The starting design was a 67-residue minibinder with two helices, both lying against a largely helical target, a Spy/CpxP family protein refolding chaperone from Flavobacterium sp. All structures here were computed, and every verdict on binding is a prediction drawn from a modeled interface, not a measurement.

Target sequence: MKKLLVAALLVVGMTTFAQEQVKEQKAQLTPEQRVESQVKRMTKDLTLNEKQVQDVRAIVAKEVSKREENKAEMEARKAAGTKPSKEEMKARKAKFQEDEVAMDANMKKILTPEQYAKWNQKIQERKEKMEAKKAEKMKGN

Starting design: SDEEEEAEEYEEAFEFSEKIEKEATSAVAEVEASAGPGDDDIIDEAIEKADEAIDEAYLYYRQFLLQ

Modelled complex:
Amino acid sequence: MKKLLVAALLVVGMTTFAQEQVKEQKAQLTPEQRVESQVKRMTKDLTLNEKQVQDVRAIVAKEVSKREENKAEMEARKAAGTKPSKEEMKARKAKFQEDEVAMDANMKKILTPEQYAKWNQKIQERKEKMEAKKAEKMKGN
Amino acid sequence: SDEEEEAEEYEEAFEFSEKIEKEATSAVAEVEASAGPGDDDIIDEAIEKADEAIDEAYLYYRQFLLQ
Repeated sequence: MKKLLVAALLVVGMTTFAQEQVKEQKAQLTPEQRVESQVKRMTKDLTLNEKQVQDVRAIVAKEVSKREENKAEMEARKAAGTKPSKEEMKARKAKFQEDEVAMDANMKKILTPEQYAKWNQKIQERKEKMEAKKAEKMKGN
Repeated sequence: SDEEEEAEEYEEAFEFSEKIEKEATSAVAEVEASAGPGDDDIIDEAIEKADEAIDEAYLYYRQFLLQ
């Protein structure tokens, strides 16, 4: 019954089906799917209660929105053939650091000390996993 | 220069995260295309796995900016 969503994903950028009308679009999860998946994963990983789930959802929704904005900006720059200037990189780094401090403060308010420690542990595990994955993919470049 | 090299690493990290996103969403599309009635759980798991991979790639990208 969800053939409309499947058809939309196939049109967005897949080359394995009839791609007569394919544009420079990529199949993407919707922002709502992203938020739901991330909240569910955090709830399971940290054993969040109902109030914590509501608070975390607001934070995750904001993060997903920021990702979409940043992605759109980077795609526009790539299409224009420009690279970030030194000033743009400095501004992005400052903004990212500011957002990290705010995120940490909010999570400290929402999570118990045990949950907060596990949240940081999960972040570190994901970073290490992705570094290993990047090293593996570098072989193919 | 160190600043020019840092900018290149930033761009590489972003491109890597986009490559992961493309691969993850392509995998979901393949699962959805081959799914039949009663396979909603398989599709949901594929979506969950794709988001997990995309989120991890984005987390890596964000953490790179802290260096």

On the binder's first helix, Tyr10 and Phe14 rested against the target's Met74. On the second, Asp51, Asp55 and Glu56 faced target arginines and lysines, while Leu65 and Leu66, near the chain's end, met the target's Phe96. Each variant made one substitution in the current lead, initially this design.

The first variant changed aspartate 51 to asparagine. The aspartate had formed salt bridges with the target's Arg34 and Arg41 and a hydrogen bond with Gln38. Predicted affinity was lower than the current lead's. The complex could not be modeled reliably, but losing a negative charge beside arginines is a plausible cause.

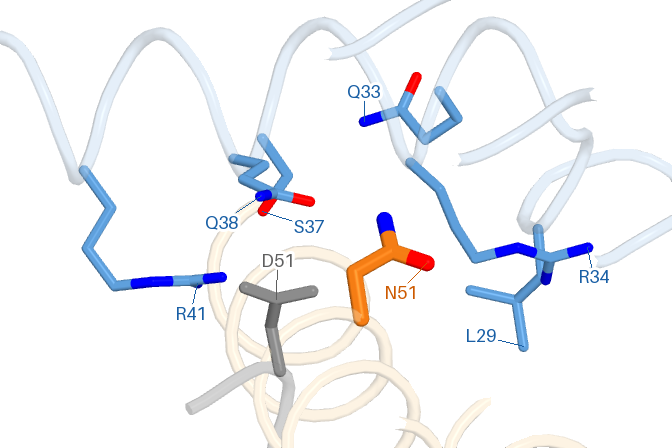
Aspartate 51 to asparagine near target Arg34, Gln38 and Arg41, with the old side chain gray, the new one orange and target residues blue. The close-ups each come from a single predicted structure, whose polar contacts are dashed; a bond that most other predictions lack is treated as absent in the text.

Isoleucine 47 to phenylalanine enlarged a side chain that lay against the target's Leu29. In the prediction, it looked like a step backward. The binder's placement was again uncertain, leaving no contacts to explain the result.

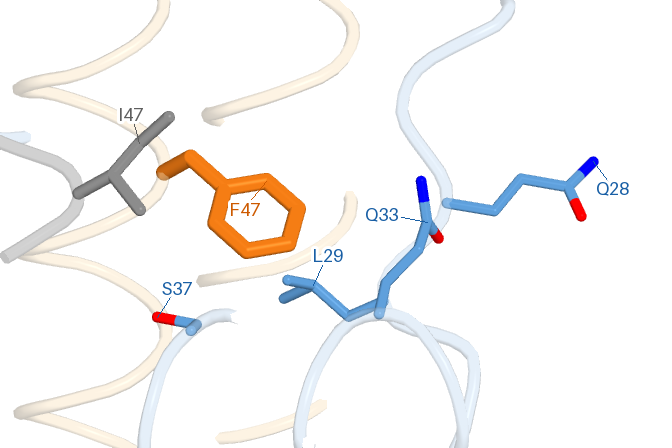
Isoleucine 47 to phenylalanine near target Leu29 and Gln33.

Glutamate 11 to methionine removed a salt bridge to the target's Lys83. With it, the binder was predicted to bind more tightly, and this variant became the current lead. The pose shifted, and Met11 settled among the target's Met74, Arg77, Lys78 and Pro84, while the binder's Glu18 paired with Lys78. Arginine and lysine have greasy stems beneath their charged tips, so this patch probably suited a flexible, nonpolar side chain.

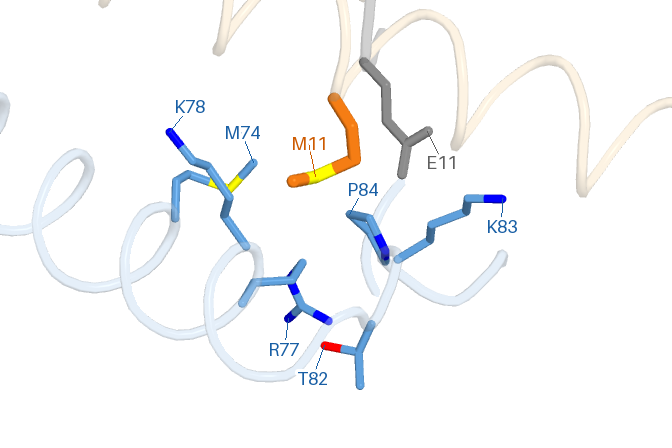
Glutamate 11 to methionine near target Met74, Arg77, Lys78, Lys83 and Pro84.

Glutamate 56 to lysine reversed a charge that had paired with the target's Lys129, beside Met130. Modeled affinity fell. Lys56 found no lasting partner, and the binder's Asp55 lost its salt bridge to Arg126. The basic target surface likely repelled the new charge.

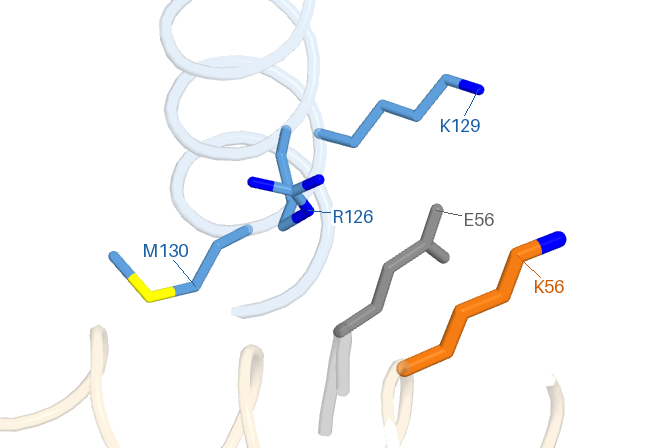
Glutamate 56 to lysine near target Arg126, Lys129 and Met130.

Aspartate 51 to leucine put a hydrocarbon in place of the acid that held the target's Arg34, Arg41 and Gln38. This looked like a large step backward for predicted binding. The pose moved, and the leucine touched Leu29, Gln33, Arg34 and Ser37 on the target. Nonpolar contact apparently could not replace the salt bridges and hydrogen bond.

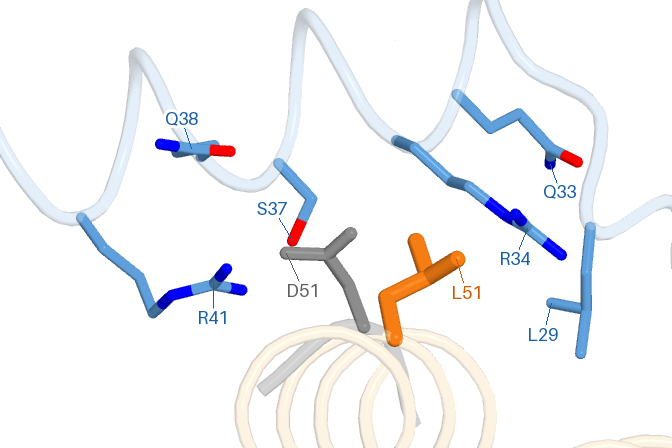
Aspartate 51 to leucine near target Leu29, Gln33, Arg34, Ser37 and Arg41.

Tyrosine 10 to methionine removed a ring that touched the target's Met74, Pro84 and Met89 and hydrogen-bonded to Arg92. The binder was expected to hold on about as tightly, so the tyrosine stayed. In a shifted pose, Met10 kept Met74 and Met89, and the binder's Phe16 picked up the target's Met130 and Lys134. Those gains may have offset the losses.

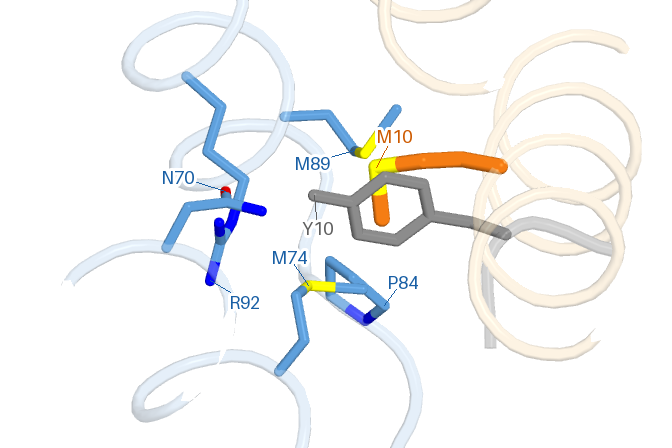
Tyrosine 10 to methionine near target Met74, Pro84, Met89 and Arg92.

Glutamate 56 to aspartate shortened the acid paired with the target's Lys129. Predicted affinity was about the same, and the current lead stood. Asp56 still touched the target's Met130 and formed a salt bridge with Arg126 instead, suggesting that the charge mattered more than its exact partner.

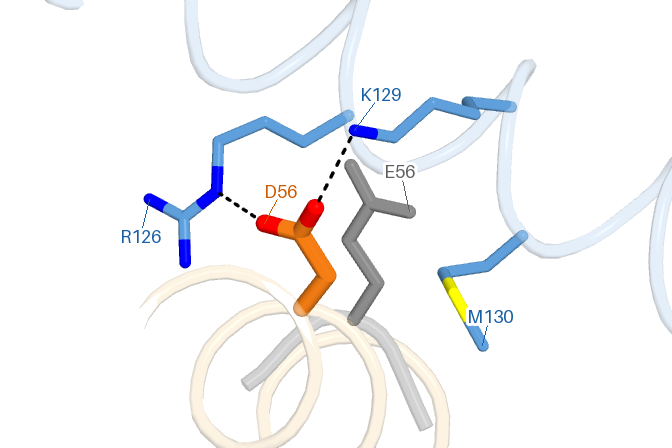
Glutamate 56 to aspartate near target Arg126, Lys129 and Met130.

Leucine 65 to tyrosine altered a residue resting on the target's Lys93. The model rated it a setback. Tyr65 reached the target's Met89 and Phe96 as well, but the binder's neighboring Phe64 lost Lys134. The contacts offer no clear explanation.

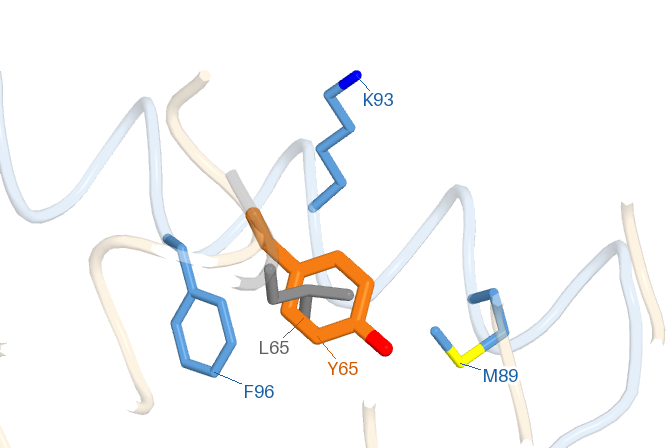
Leucine 65 to tyrosine near target Met89, Lys93 and Phe96, with the old binder laid onto the new pose.

Glutamate 48 to lysine flipped the charge in a salt bridge with the target's Lys40. With this substitution, computed binding was weaker. Lys48 only grazed the target's Ser37, probably because an attraction to Lys40 had become a repulsion.

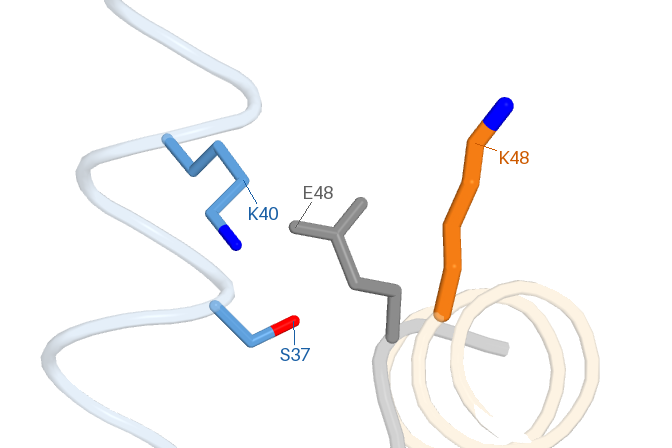
Glutamate 48 to lysine near target Ser37 and Lys40.

Threonine 25 to tryptophan replaced a small residue that hydrogen-bonded to the backbone of the target's Ala27 and touched Gln28. Predicted affinity was far lower. The tryptophan lay against Gln28 and Leu29, without the hydrogen bond, and the pose shifted. Its ring was probably too bulky to fit closely against this target loop.

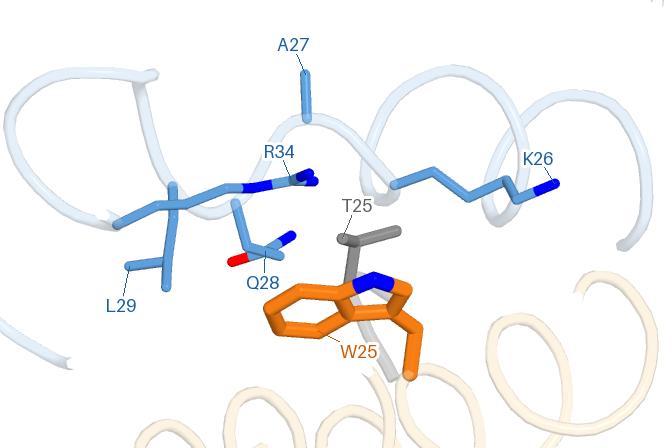
Threonine 25 to tryptophan near target Ala27, Gln28 and Leu29.

Glutamate 52 to glycine stripped away a side chain that leaned on the target's Arg41. It came out as a loss in the prediction. Gly52 hardly reached the arginine, and since glycine also tends to loosen helices, either effect could have contributed.

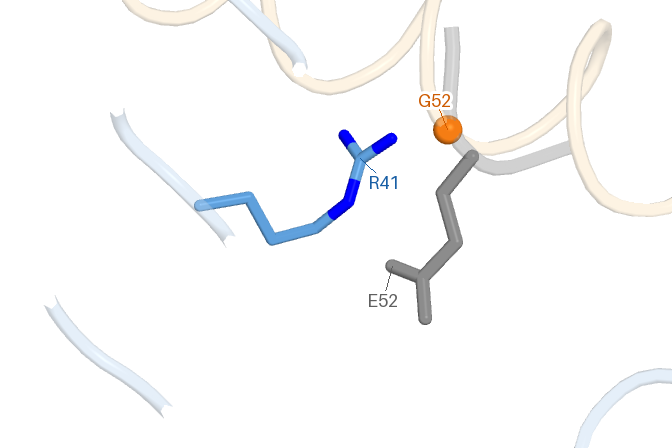
Glutamate 52 to glycine near target Arg41.

Aspartate 51 to asparagine came up again, now alongside Met11, with the aspartate still tied to the target's Arg34, Arg41 and Gln38. The binder was predicted to bind much less tightly. Asn51 touched the target's Arg34 and Ser37 but made neither the salt bridges nor the hydrogen bond. Because asparagine is nearly the same shape as aspartate, this points strongly to the charge.

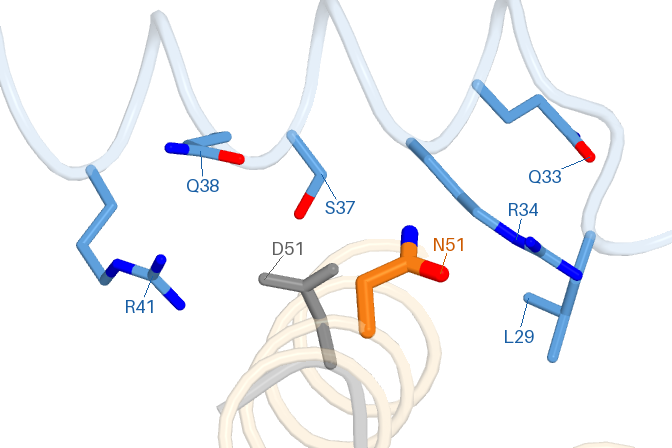
Aspartate 51 to asparagine near target Arg34, Ser37, Gln38 and Arg41.

Phenylalanine 64 to methionine exchanged a ring that lay along the target's Lys134. Modeled affinity was essentially level, and the substitution was not kept. Met64 made no persistent contact, which suggests the ring's contribution had been modest.

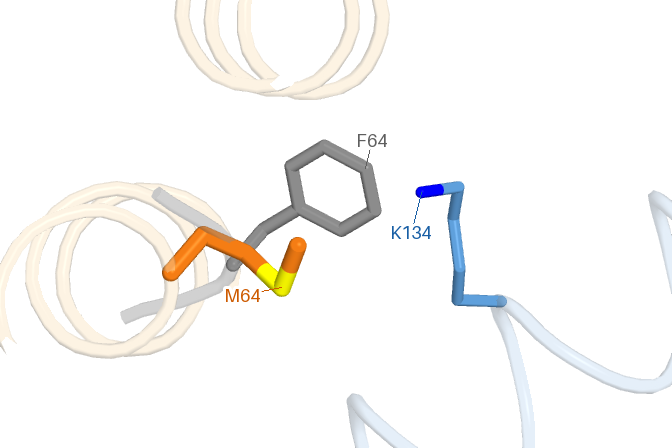
Phenylalanine 64 to methionine near target Lys134.

Threonine 25 to glutamine lengthened the polar residue bonded to the backbone of the target's Ala27. The prediction put it behind the current lead. Gln25 hydrogen-bonded to the backbone of the target's Leu29 instead, and the binder's Val28 lost touch with that leucine. As with tryptophan, a larger side chain seemed to suit the loop less well.

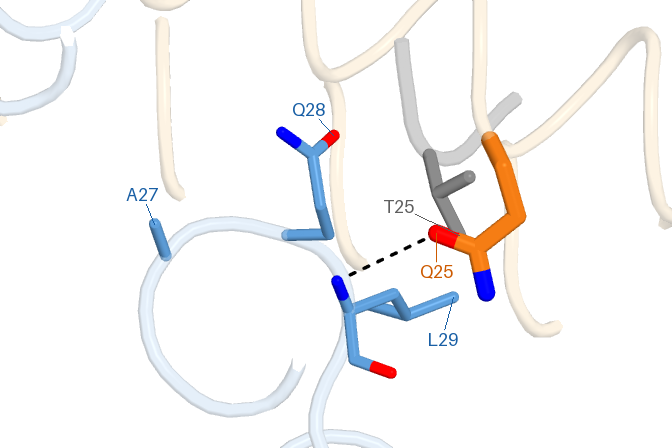
Threonine 25 to glutamine near target Ala27, Gln28 and Leu29.

Glutamate 56 to leucine neutralized the residue that paired with the target's Lys129 and touched Met130. With leucine there, the binder was expected to bind less tightly. It kept Met130 but had no salt bridge. Taken with the lysine and aspartate variants, this implies a preference for an acid.

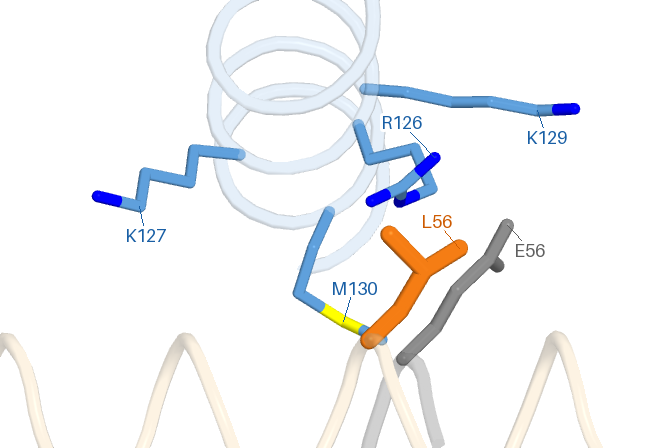
Glutamate 56 to leucine near target Lys129 and Met130.

Isoleucine 54 to aspartate added a charge where the binder had nestled against the target's Leu29 and Arg34. Computed affinity dropped. Asp54 did form a salt bridge with Arg34, but it gave up Leu29, and the binder's Asp51 lost some contact with Arg34 and Gln38. Nonpolar packing was probably worth more here than another acid.

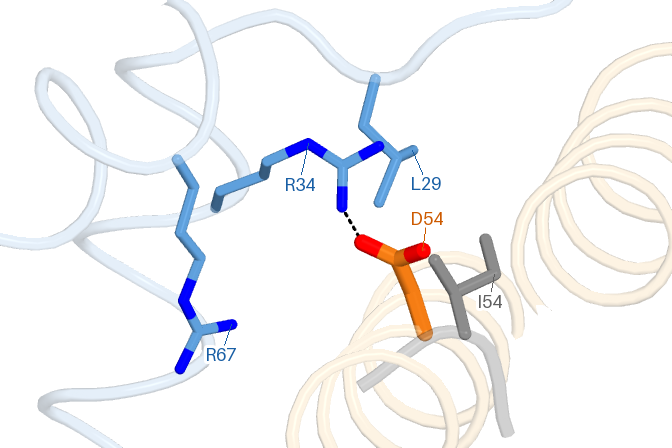
Isoleucine 54 to aspartate near target Leu29 and Arg34.

Glutamate 32 to tyrosine removed a salt bridge to the target's Lys26. For predicted binding it looked like a wash, and the glutamate stayed. Tyr32 hydrogen-bonded to the target's Gln33, perhaps an even trade.

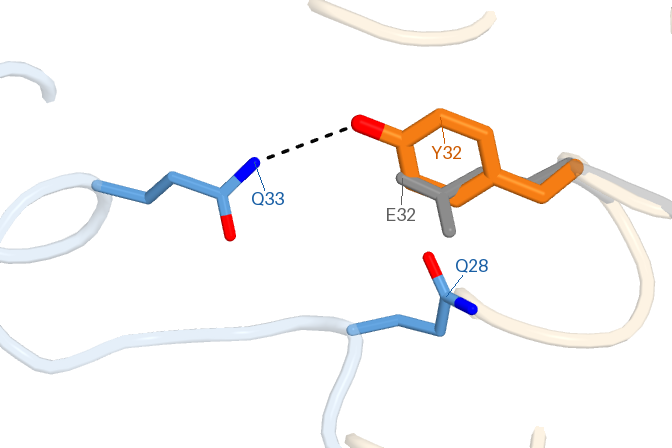
Glutamate 32 to tyrosine near target Gln28 and Gln33, with the old binder laid onto the new pose.

Glutamate 9 to leucine changed a residue with no regular target contact. The binder was predicted to bind more tightly, and this variant became the current lead, carrying Met11 with it. Leu9 met the target's Met138, and the binder's Tyr58 gained a hydrogen bond to Asn70, though Glu6 lost its salt bridge to Lys93. Turning an idle charge into a hydrophobic contact likely accounted for the gain.

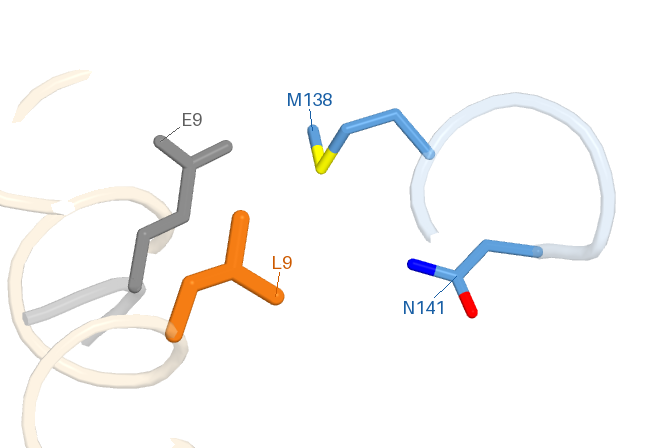
Glutamate 9 to leucine near target Met138 and Asn141.

Isoleucine 47 to phenylalanine returned in this new setting, where the isoleucine only brushed the target's Leu29, Gln33 and Ser37. Predicted affinity was lower than the current lead's. The ring pressed against Leu29 and Gln33, but the binder's Ile54 lost Leu29 and its Glu52 lost Arg41. The extra bulk may have disturbed these neighbors.

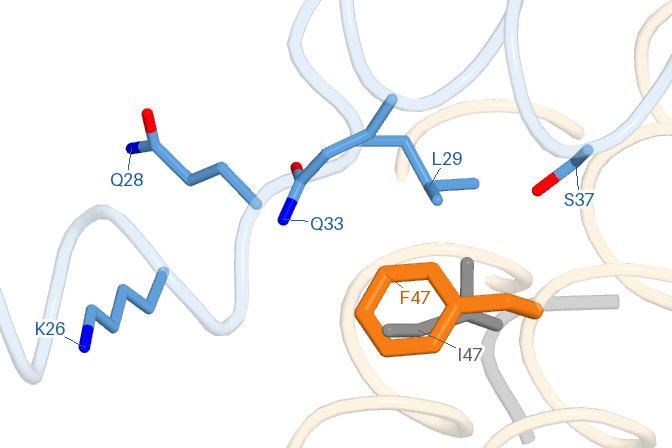
Isoleucine 47 to phenylalanine near target Leu29, Gln33 and Ser37.

The best design overall combined glutamate 11 to methionine with glutamate 9 to leucine. It was predicted to bind far better than the starting design, and its interface was modeled with confidence.

Final design: SDEEEEAELYMEAFEFSEKIEKEATSAVAEVEASAGPGDDDIIDEAIEKADEAIDEAYLYYRQFLLQ

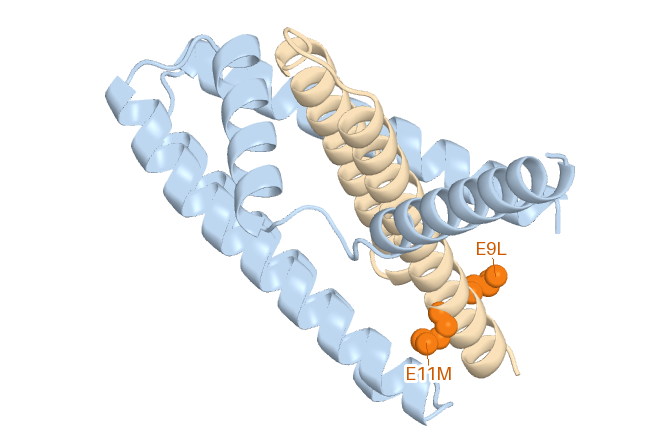
The whole final complex, with the target pale blue, the binder pale orange and the side chains that differ from the start as orange spheres.

For this target, the predictions favor acids aimed at its basic residues. The clearest case is binder Asp51, facing the target's Arg34, Arg41 and Gln38. Position 56 favors either glutamate or aspartate near the target's Lys129 and Arg126, and glutamate is preferred over lysine at 48 and over glycine at 52.

They also favor nonpolar side chains where the target offers a greasy surface: methionine at binder position 11 against Met74 and Pro84, leucine at 9 against Met138, and isoleucine at 54 against Leu29. Binder positions 10, 32 and 64 each tolerated the one alternative tried. The changes to avoid are neutralizing the acid at 51 or 56, putting lysine at 48 or 56, adding an acid at 54, and enlarging the binder's Thr25, Ile47 or Leu65.